# Side-chain swaps in a minibinder against a SKP1-like protein

The target is a SKP1-like protein from Mesangiospermae.

Target sequence: MSTEAKKITLKSSDDELFEVDEVVALESETIKFLIEDKCADNPETVVPIPNVTSDILAKVIEYCKKHVEASAGGADKSATEKSLKDWDAEFVKVDQATLFDLILAANYLNIKNLLDLTCQCVADMIKGKSPEEIRRTFNITNDFTPEEEAEVRKENQWAFE

Starting binder sequence: SRLEEMVEELEEMKRRGASYEELAEMMKRLMREEVYYALEYPEEVDFDELIEFLDKLADVVNSQ

Backbone model:
């Protein structure tokens, strides 16, 4: 409705549509490039996001919205920065599969802060935890055994010779 | 390094024409393998290097 806010429509790999403010979409350098490349000749242009499902794209959009809000806020900057760090910490409390999907999506969409956050989350899950805690967190015993992983990699063993 | 060899394995898989889905699945397997390695050898894991590794794997999957 507002003539001040330009909307961009994103389409997930499973064909879900997301209407977002342009400023939110521009958190992604990939989307920024696509918007600038297409020009604004067609106001109904849909920007397809291949290989990112609706569930993951929704989370990415949520992240971008929160960070745009934090940048535009007129509140105490010190309090806003602490609140954003706390929010980010809650944002990455997701299961392992979702975390890896977010890493892949952040890389594709070139959202550096999200990529840094999610990769650091993997590192933090490992750092300072007992082997038993790591096994439970990543469900390794249930999903992969050393033998299964060795079989997958057997054909191109990269031992330095 | 060990991590560099994993990245190269994924790159070779891509050169052989693996689909996005196959690459993404292998990427997740390699990420899980590194977590398993950290379980066995926690003092050998450099977390800055781990972060670069995760990013590099995603680069391979998403590059053209």

All structures and binding changes described here are computational predictions, and none is confirmed by measurement.

## Helices 2 and 3 along target Gln96 to Ala123

The first variant is M26E/M31E, in binder helix 2, where Met26 has no lasting target contact and Met31 rests against target Phe100. The pair is predicted to have a neutral influence on binding, so the starting design remains the reference, the best design so far and the base for the next variant. Binder Glu31 still meets target Phe100 and binder Glu26 stays free, although the pose shifts and binder Glu33 no longer packs against target Arg153. The methylene groups of glutamate may replace part of methionine's nonpolar surface.

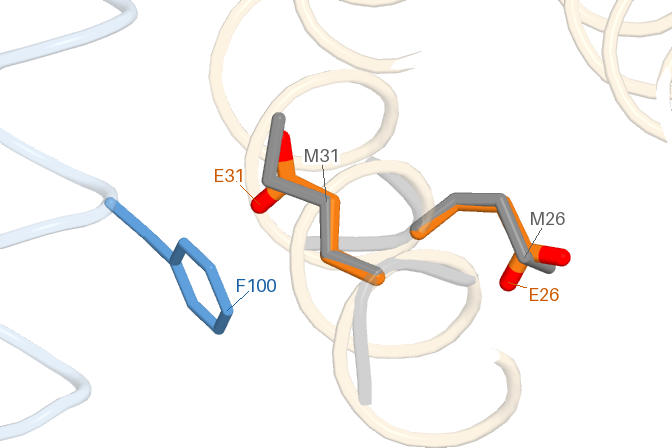
M26E/M31E near target Phe100, with the old binder laid onto the new pose; old side chains are gray, new ones orange and target residues blue. In every panel, a dashed line is a polar contact in that particular model; a bond that most other predictions lack is treated as absent in the text.

N62R replaces a helix 3 asparagine that hydrogen-bonds to target Asn107 and the backbone of target Leu104, and lies against target Tyr108. For this swap, the model expects binding to fall sharply. The binder can no longer be placed with confidence. Arginine is probably too long to fit where the compact amide makes its close polar contacts.

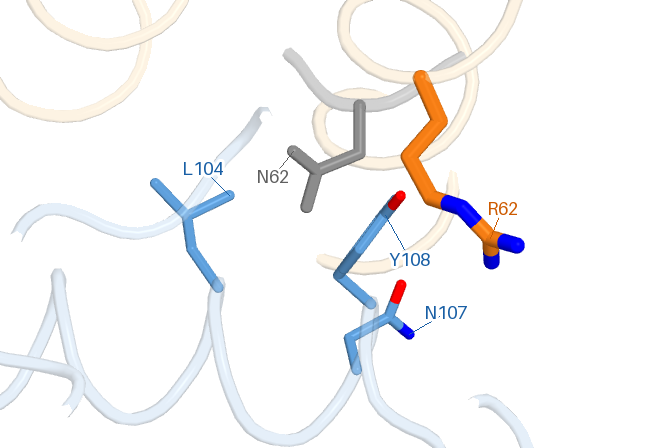
N62R with target Leu104, Asn107 and Tyr108.

R32H/I51Y alters both helices. Binder Arg32 hydrogen-bonds to target Gln96, forms a salt bridge with target Asp143 and touches target Phe144, while binder Ile51 sits against target Cys119, Gln120 and Ala123. The computed verdict is neutral, and the reference stands. His32 keeps the hydrogen bond and reaches target Phe100 but lacks the salt bridge. Tyr51 lies along target Leu115, Asp116 and Cys119, hydrogen-bonding to the aspartate. In the shifted pose, new contacts may roughly offset those given up.

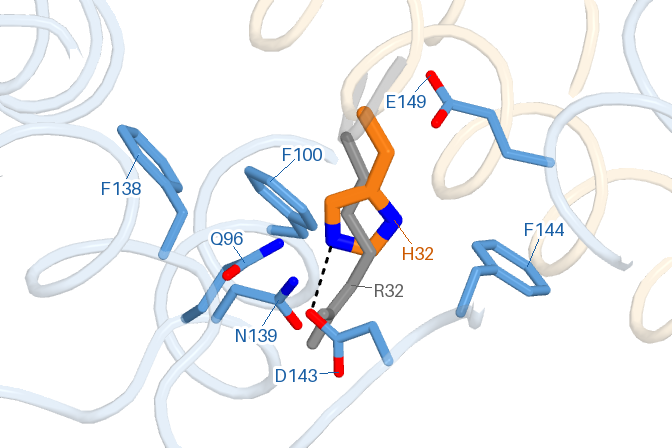
R32H among target Gln96, Phe100, Asp143 and Phe144.

In Y20R/M31A, the outgoing tyrosine touches target Asn51 and Leu104, and the methionine touches target Phe100. Together these swaps are predicted to disfavor binding. No reliable pose emerges. Both replace a large, mostly nonpolar side chain, which plausibly leaves this hydrophobic patch less well covered, but their effects cannot be separated.

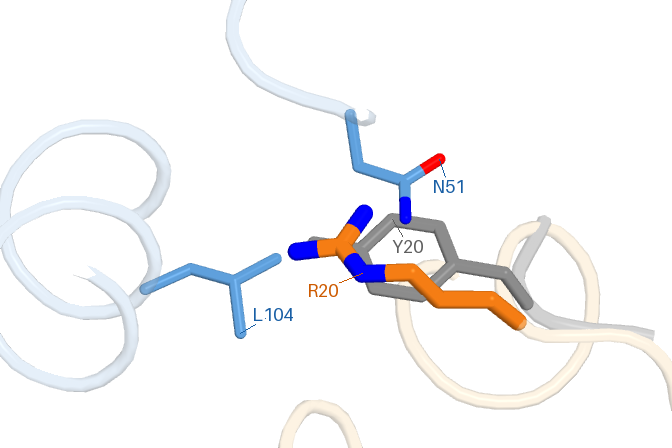
Y20R near target Asn51 and Leu104, with the variant laid onto the earlier design's pose.

R2L/K28S changes binder Arg2, which has no regular partner on the target, and binder Lys28, which leans on target Phe100 and pairs with target Asp101. The model expects binding to drop steeply, and it finds no convincing pose. K28S is the likelier cause, though it is not tested alone: serine offers neither a long aliphatic stem for the ring nor a charge for the aspartate.

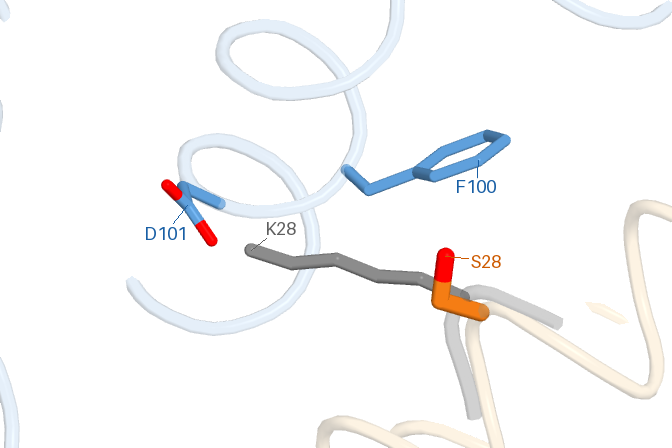
K28S with target Phe100 and Asp101.

## The end of helix 2 and the face of helix 3

V35Y enlarges a helix 2 valine that contacts target Phe138. The predicted verdict is a large gain, and this variant becomes the reference. Tyr35 touches both Ile126 and Phe138 of the target. The pose shifts, and binder Tyr20, Arg32 and Glu33 give up packing against target Leu104, Gln96 and Arg153, respectively. In this background, the ring may help by bridging hydrophobic side chains and reseating the binder.

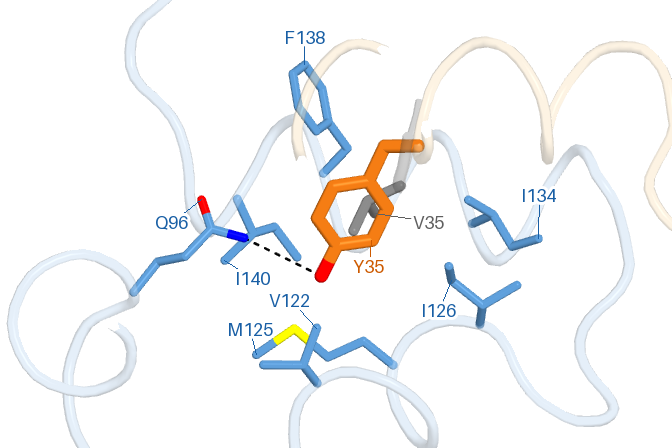
V35Y among target Gln96, Val122, Ile126, Ile134 and Phe138.

F47D/A58F acts on helix 3, where Phe47 covers target Ala123, Ile126 and Lys127, and Ala58 abuts target Asn107. The combination is predicted to strongly disfavor binding, and the placement of the binder becomes uncertain. Either swap could be responsible, since aspartate brings a charge to a largely nonpolar surface and phenylalanine may overfill a space suited to a methyl group.

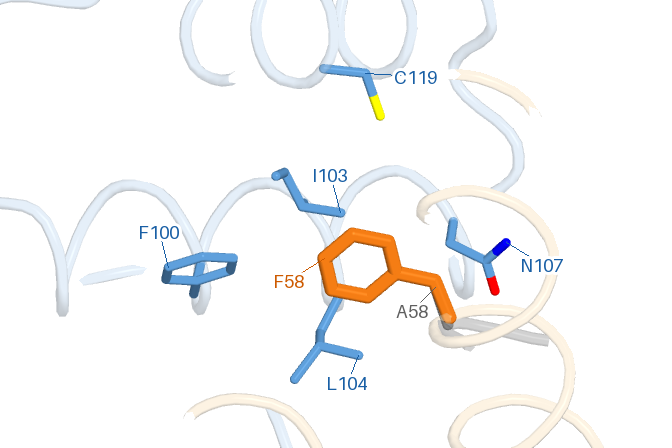
A58F near target Phe100, Ile103, Leu104 and Asn107, with the variant laid onto the earlier design's pose.

L39Y/D55K replaces a leucine lying against target Pro131, Ile134 and Arg135, and an aspartate hydrogen-bonded to target Asn107. The model expects binding to rise, and both swaps join V35Y in the reference. Tyr39 retains target Pro131 and Arg135. Lys55 runs along target Leu115 and Cys119 and forms a salt bridge with target Asp116, despite the positive charge of target Lys112 nearby. That ion pair is an attractive explanation, but the tyrosine may also contribute.

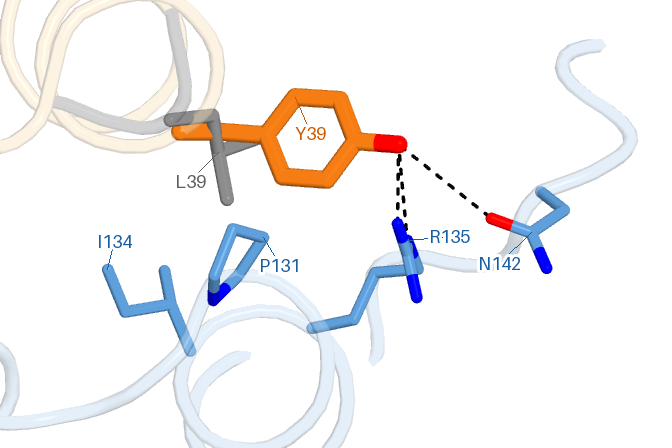
L39Y with target Pro131, Ile134, Arg135 and Asn142.

In Y20R/I51K, the old tyrosine by now touches only target Asn51, and the isoleucine touches target Cys119, Gln120 and Ala123. The modelled verdict is a loss. Arg20 hydrogen-bonds to the backbone of target Asn51, and Lys51 bonds to target Gln120 but leaves target Ala123. The new bonds may not repay the cost of drawing charged groups out of water in place of hydrophobic ones.

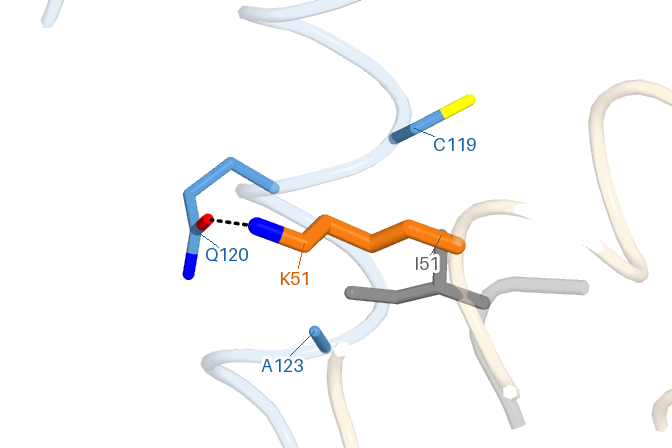
I51K with target Cys119, Gln120 and Ala123.

Y20R/K55R repeats the swap beside target Asn51 and replaces the lysine that engages target Leu115, Cys119 and Asp116. These swaps are predicted to disfavor binding. Arg20 still meets target Asn51, and Arg55 preserves the salt bridge but not the packing, which suggests that lysine supplies more than charge. However, every variant containing Y20R so far ranks below its reference, so that swap is also suspect.

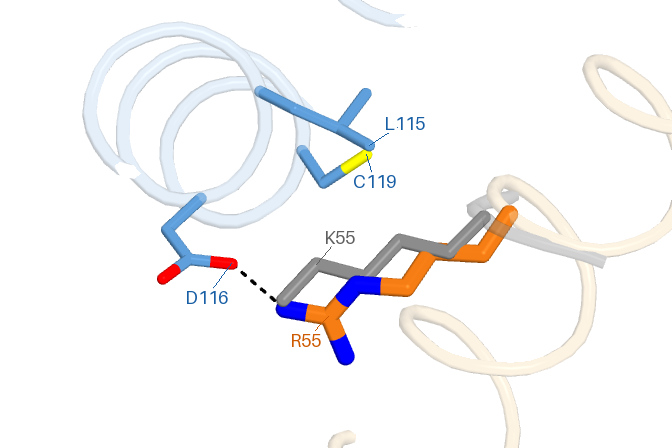
K55R with target Leu115, Asp116 and Cys119.

R2A/A58G trims binder Arg2, which lies outside the interface, and binder Ala58, which sits against target Asn107. Here the model expects binding to fall a long way. Ala2 remains out of contact, while Gly58 only grazes target Leu104 and Asn107. Glycine is the more plausible cause, because it removes a packing methyl group and tends to destabilize helices.

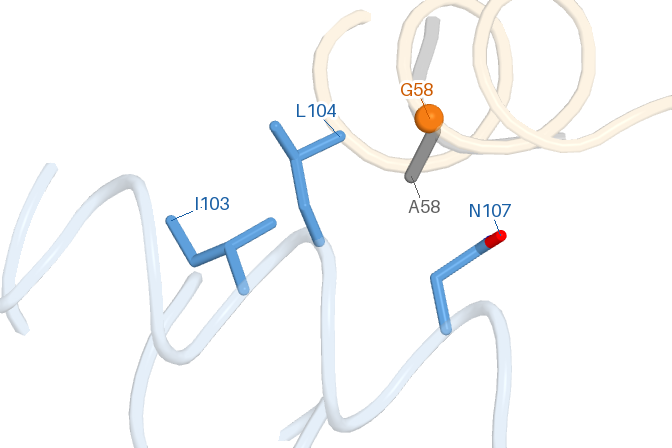
A58G with target Ile103, Leu104 and Asn107.

## Around target Ile126 and Pro131

E40K/F47Y changes a glutamate with no persistent target contact and the phenylalanine over target Ala123, Ile126 and Lys127. The computed verdict is a gain, and both swaps are carried into the reference. Tyr47 keeps the same partners, Lys40 finds none, and binder Tyr35 loses a contact with target Val122. The contacts do not explain the improvement, although a less negative binder might better suit this acidic target.

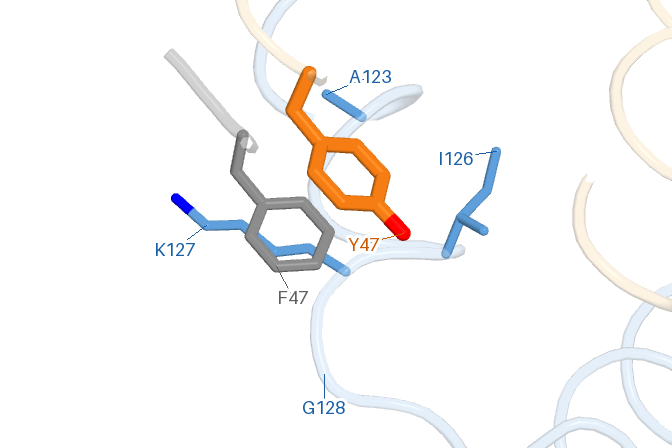
F47Y with target Ala123, Ile126, Lys127 and Gly128.

A38R/K55S replaces an alanine that just brushes target Ile126 and Ile134, along with the lysine that lies across target Leu115 and Cys119 to reach target Asp116. The pair is predicted to disfavor binding heavily, leaving no dependable pose. Arginine may crowd a hydrophobic recess, and serine cannot form the salt bridge; either could account for the result.

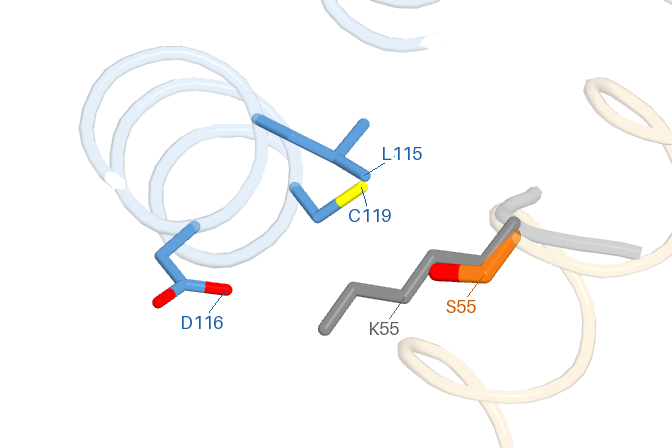
K55S with target Leu115, Asp116 and Cys119.

Y35V restores the original valine in place of a tyrosine that now hydrogen-bonds to target Gln96 and touches target Phe138. The model expects binding to hold, and the reference keeps Tyr35. Val35 contacts target Ile126 and Phe138, while binder Tyr20, Ala38 and Tyr39 pick up target Leu104, Ile126 and Ile134, respectively. The earlier advantage of tyrosine thus appears to depend on context, perhaps because the swaps adopted since then seat the binder well without it.

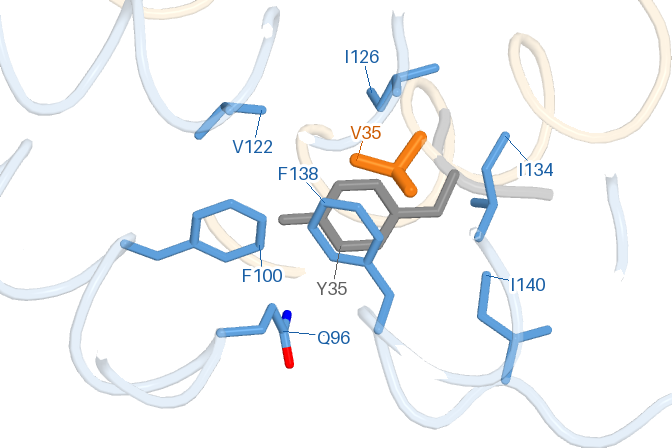
Y35V among target Gln96, Ile126, Ile134 and Phe138.

Y20L/Y39H exchanges two binder tyrosines, the first beside target Asn51 and the second against target Pro131, Arg135 and Ile140. The predicted verdict is a large loss. In a shifted pose, Leu20 still touches target Asn51, whereas His39 meets target Pro131 and Ile134 but not Arg135 or Ile140. The smaller, more polar ring may cover this patch poorly, though Y20L could share the responsibility.

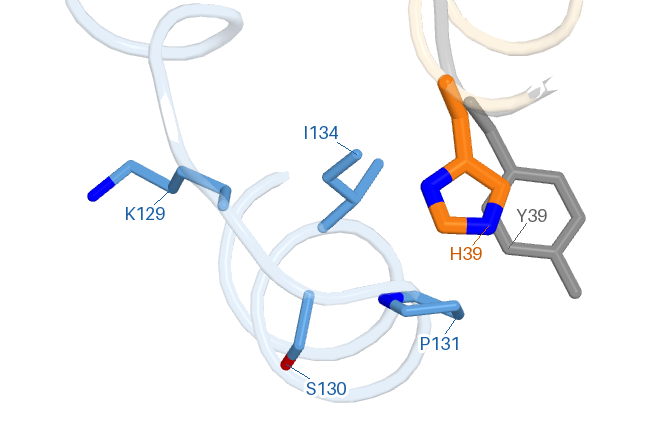
Y39H near target Lys129, Ser130, Pro131 and Ile134, with the old binder laid onto the new pose.

Y35W/A38V enlarges both the tyrosine at target Gln96 and Phe138 and the alanine skimming target Ile126 and Ile134. These swaps are computed to disfavor binding. Trp35 reaches target Phe100, Val122, Phe138 and Asn142, and Val38 meets target Ile126 and Phe138. Yet the hydrogen bond to target Gln96 disappears, and binder Tyr36 leaves target Ile140. Since Val35 is tolerated without that bond, excess bulk on adjacent helical turns seems the better explanation.

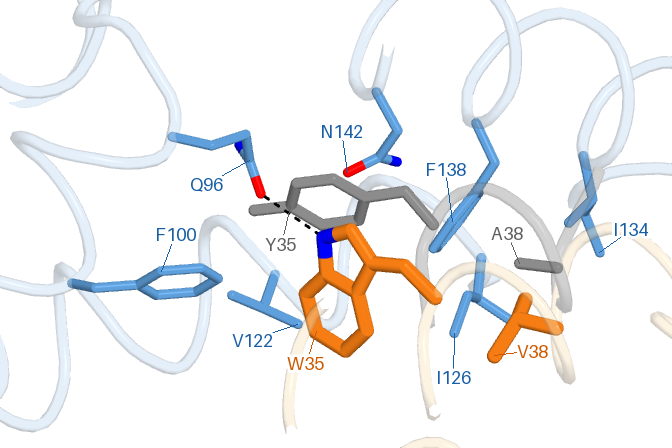
Y35W/A38V among target Gln96, Phe100, Val122, Ile126, Phe138 and Asn142.

## Target Asn107 and the flanks of the interface

E21Q/D59N converts two binder acids to amides. Glu21 is only marginally in contact with target Asn51, and Asp59 hydrogen-bonds to target Asn107. The model expects binding to stay about level, so neither swap is kept. Gln21 has no stable partner, Asn59 preserves the bond, and binder Tyr39 gains one to target Asn142. Position 59 apparently needs no charge to serve as a hydrogen-bond partner.

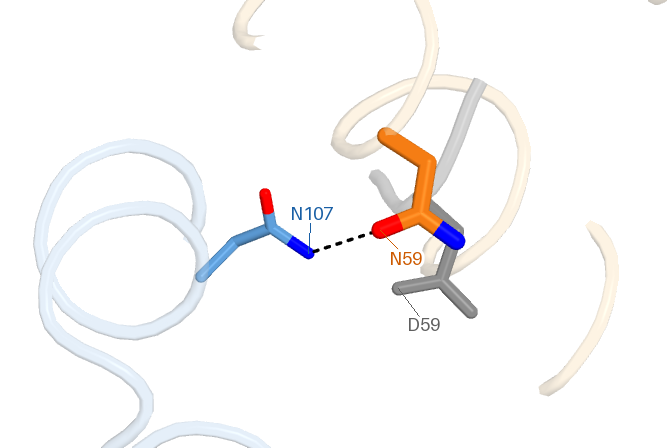
D59N with target Asn107.

N62T shortens the asparagine that bonds to the target's Leu104 backbone and Asn107, next to its Tyr108. The modelled verdict is neutral, and the reference is unchanged. Thr62 keeps the Asn107 bond and the Tyr108 contact, trading the backbone bond for packing against target Leu104. Elsewhere, binder Leu54 gains target Phe100 and Ile103, while binder Tyr47 loses target Ala123. Set beside N62R, this suggests that the site accepts compact polar side chains.

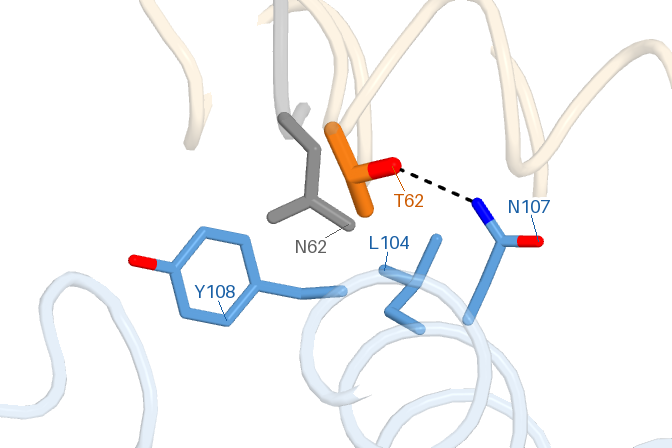
N62T with target Leu104, Asn107 and Tyr108.

R32K/L50H replaces an arginine that now only glances off target Phe138 and Asn139, and a leucine resting on target Ala123. The pair is predicted to disfavor binding. Neither new side chain holds a contact with the target, although binder Tyr35 regains target Val122. Given how little the arginine touches, losing the leucine's hydrophobic packing is the more likely cause.

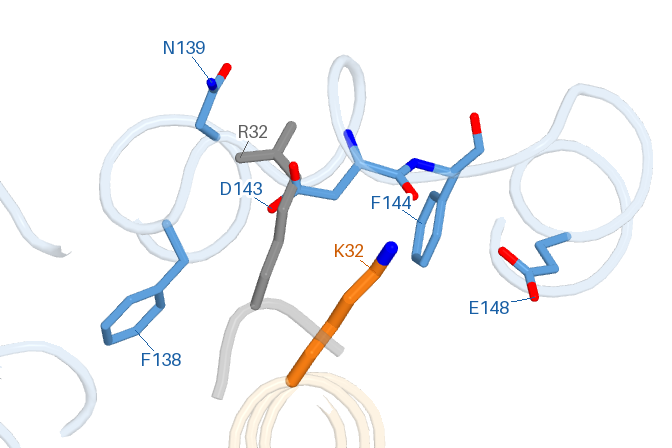
R32K near target Phe138, Asn139, Asp143 and Phe144.

## The interface as a whole

The best design overall is V35Y/L39Y/E40K/F47Y/D55K. It is predicted to bind far better than the starting design, and its interface is modelled with confidence.

Final binder sequence: SRLEEMVEELEEMKRRGASYEELAEMMKRLMREEYYYAYKYPEEVDYDELIEFLKKLADVVNSQ

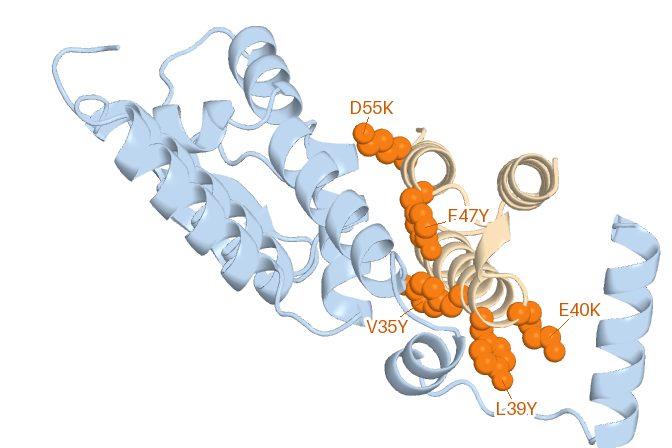
The final complex, with the target pale blue, the binder pale orange and side chains that differ from the start as orange spheres.

The predictions favor a mostly hydrophobic face on binder helices 2 and 3. Binder Met27 and Met31 cover target Leu104 and Phe100, while binder Tyr47, Leu50, Ile51 and Leu54 follow the target from Cys119 to Lys127. Tyrosine suits binder position 39, against target Pro131 and Arg135, and position 20, beside target Asn51. At position 35, tyrosine helps greatly in the starting background, but valine does about as well in the final one.

Charge is favored where a lysine can both pack and form a salt bridge, as binder Lys28 does at target Phe100 and Asp101, and binder Lys55 at target Leu115, Cys119 and Asp116. Around target Asn107, the preferred binder residues are small: alanine at 58, aspartate or asparagine at 59, and asparagine or threonine at 62.

The predictions argue most directly against arginine at binder position 62. They also disfavor arginine at 20 or 38, charge at 47 or 51, serine at 28 or 55, histidine at 39 or 50, glycine or phenylalanine at 58, and added bulk at 35 and 38 together. These latter cautions come from paired swaps, so each is an inference.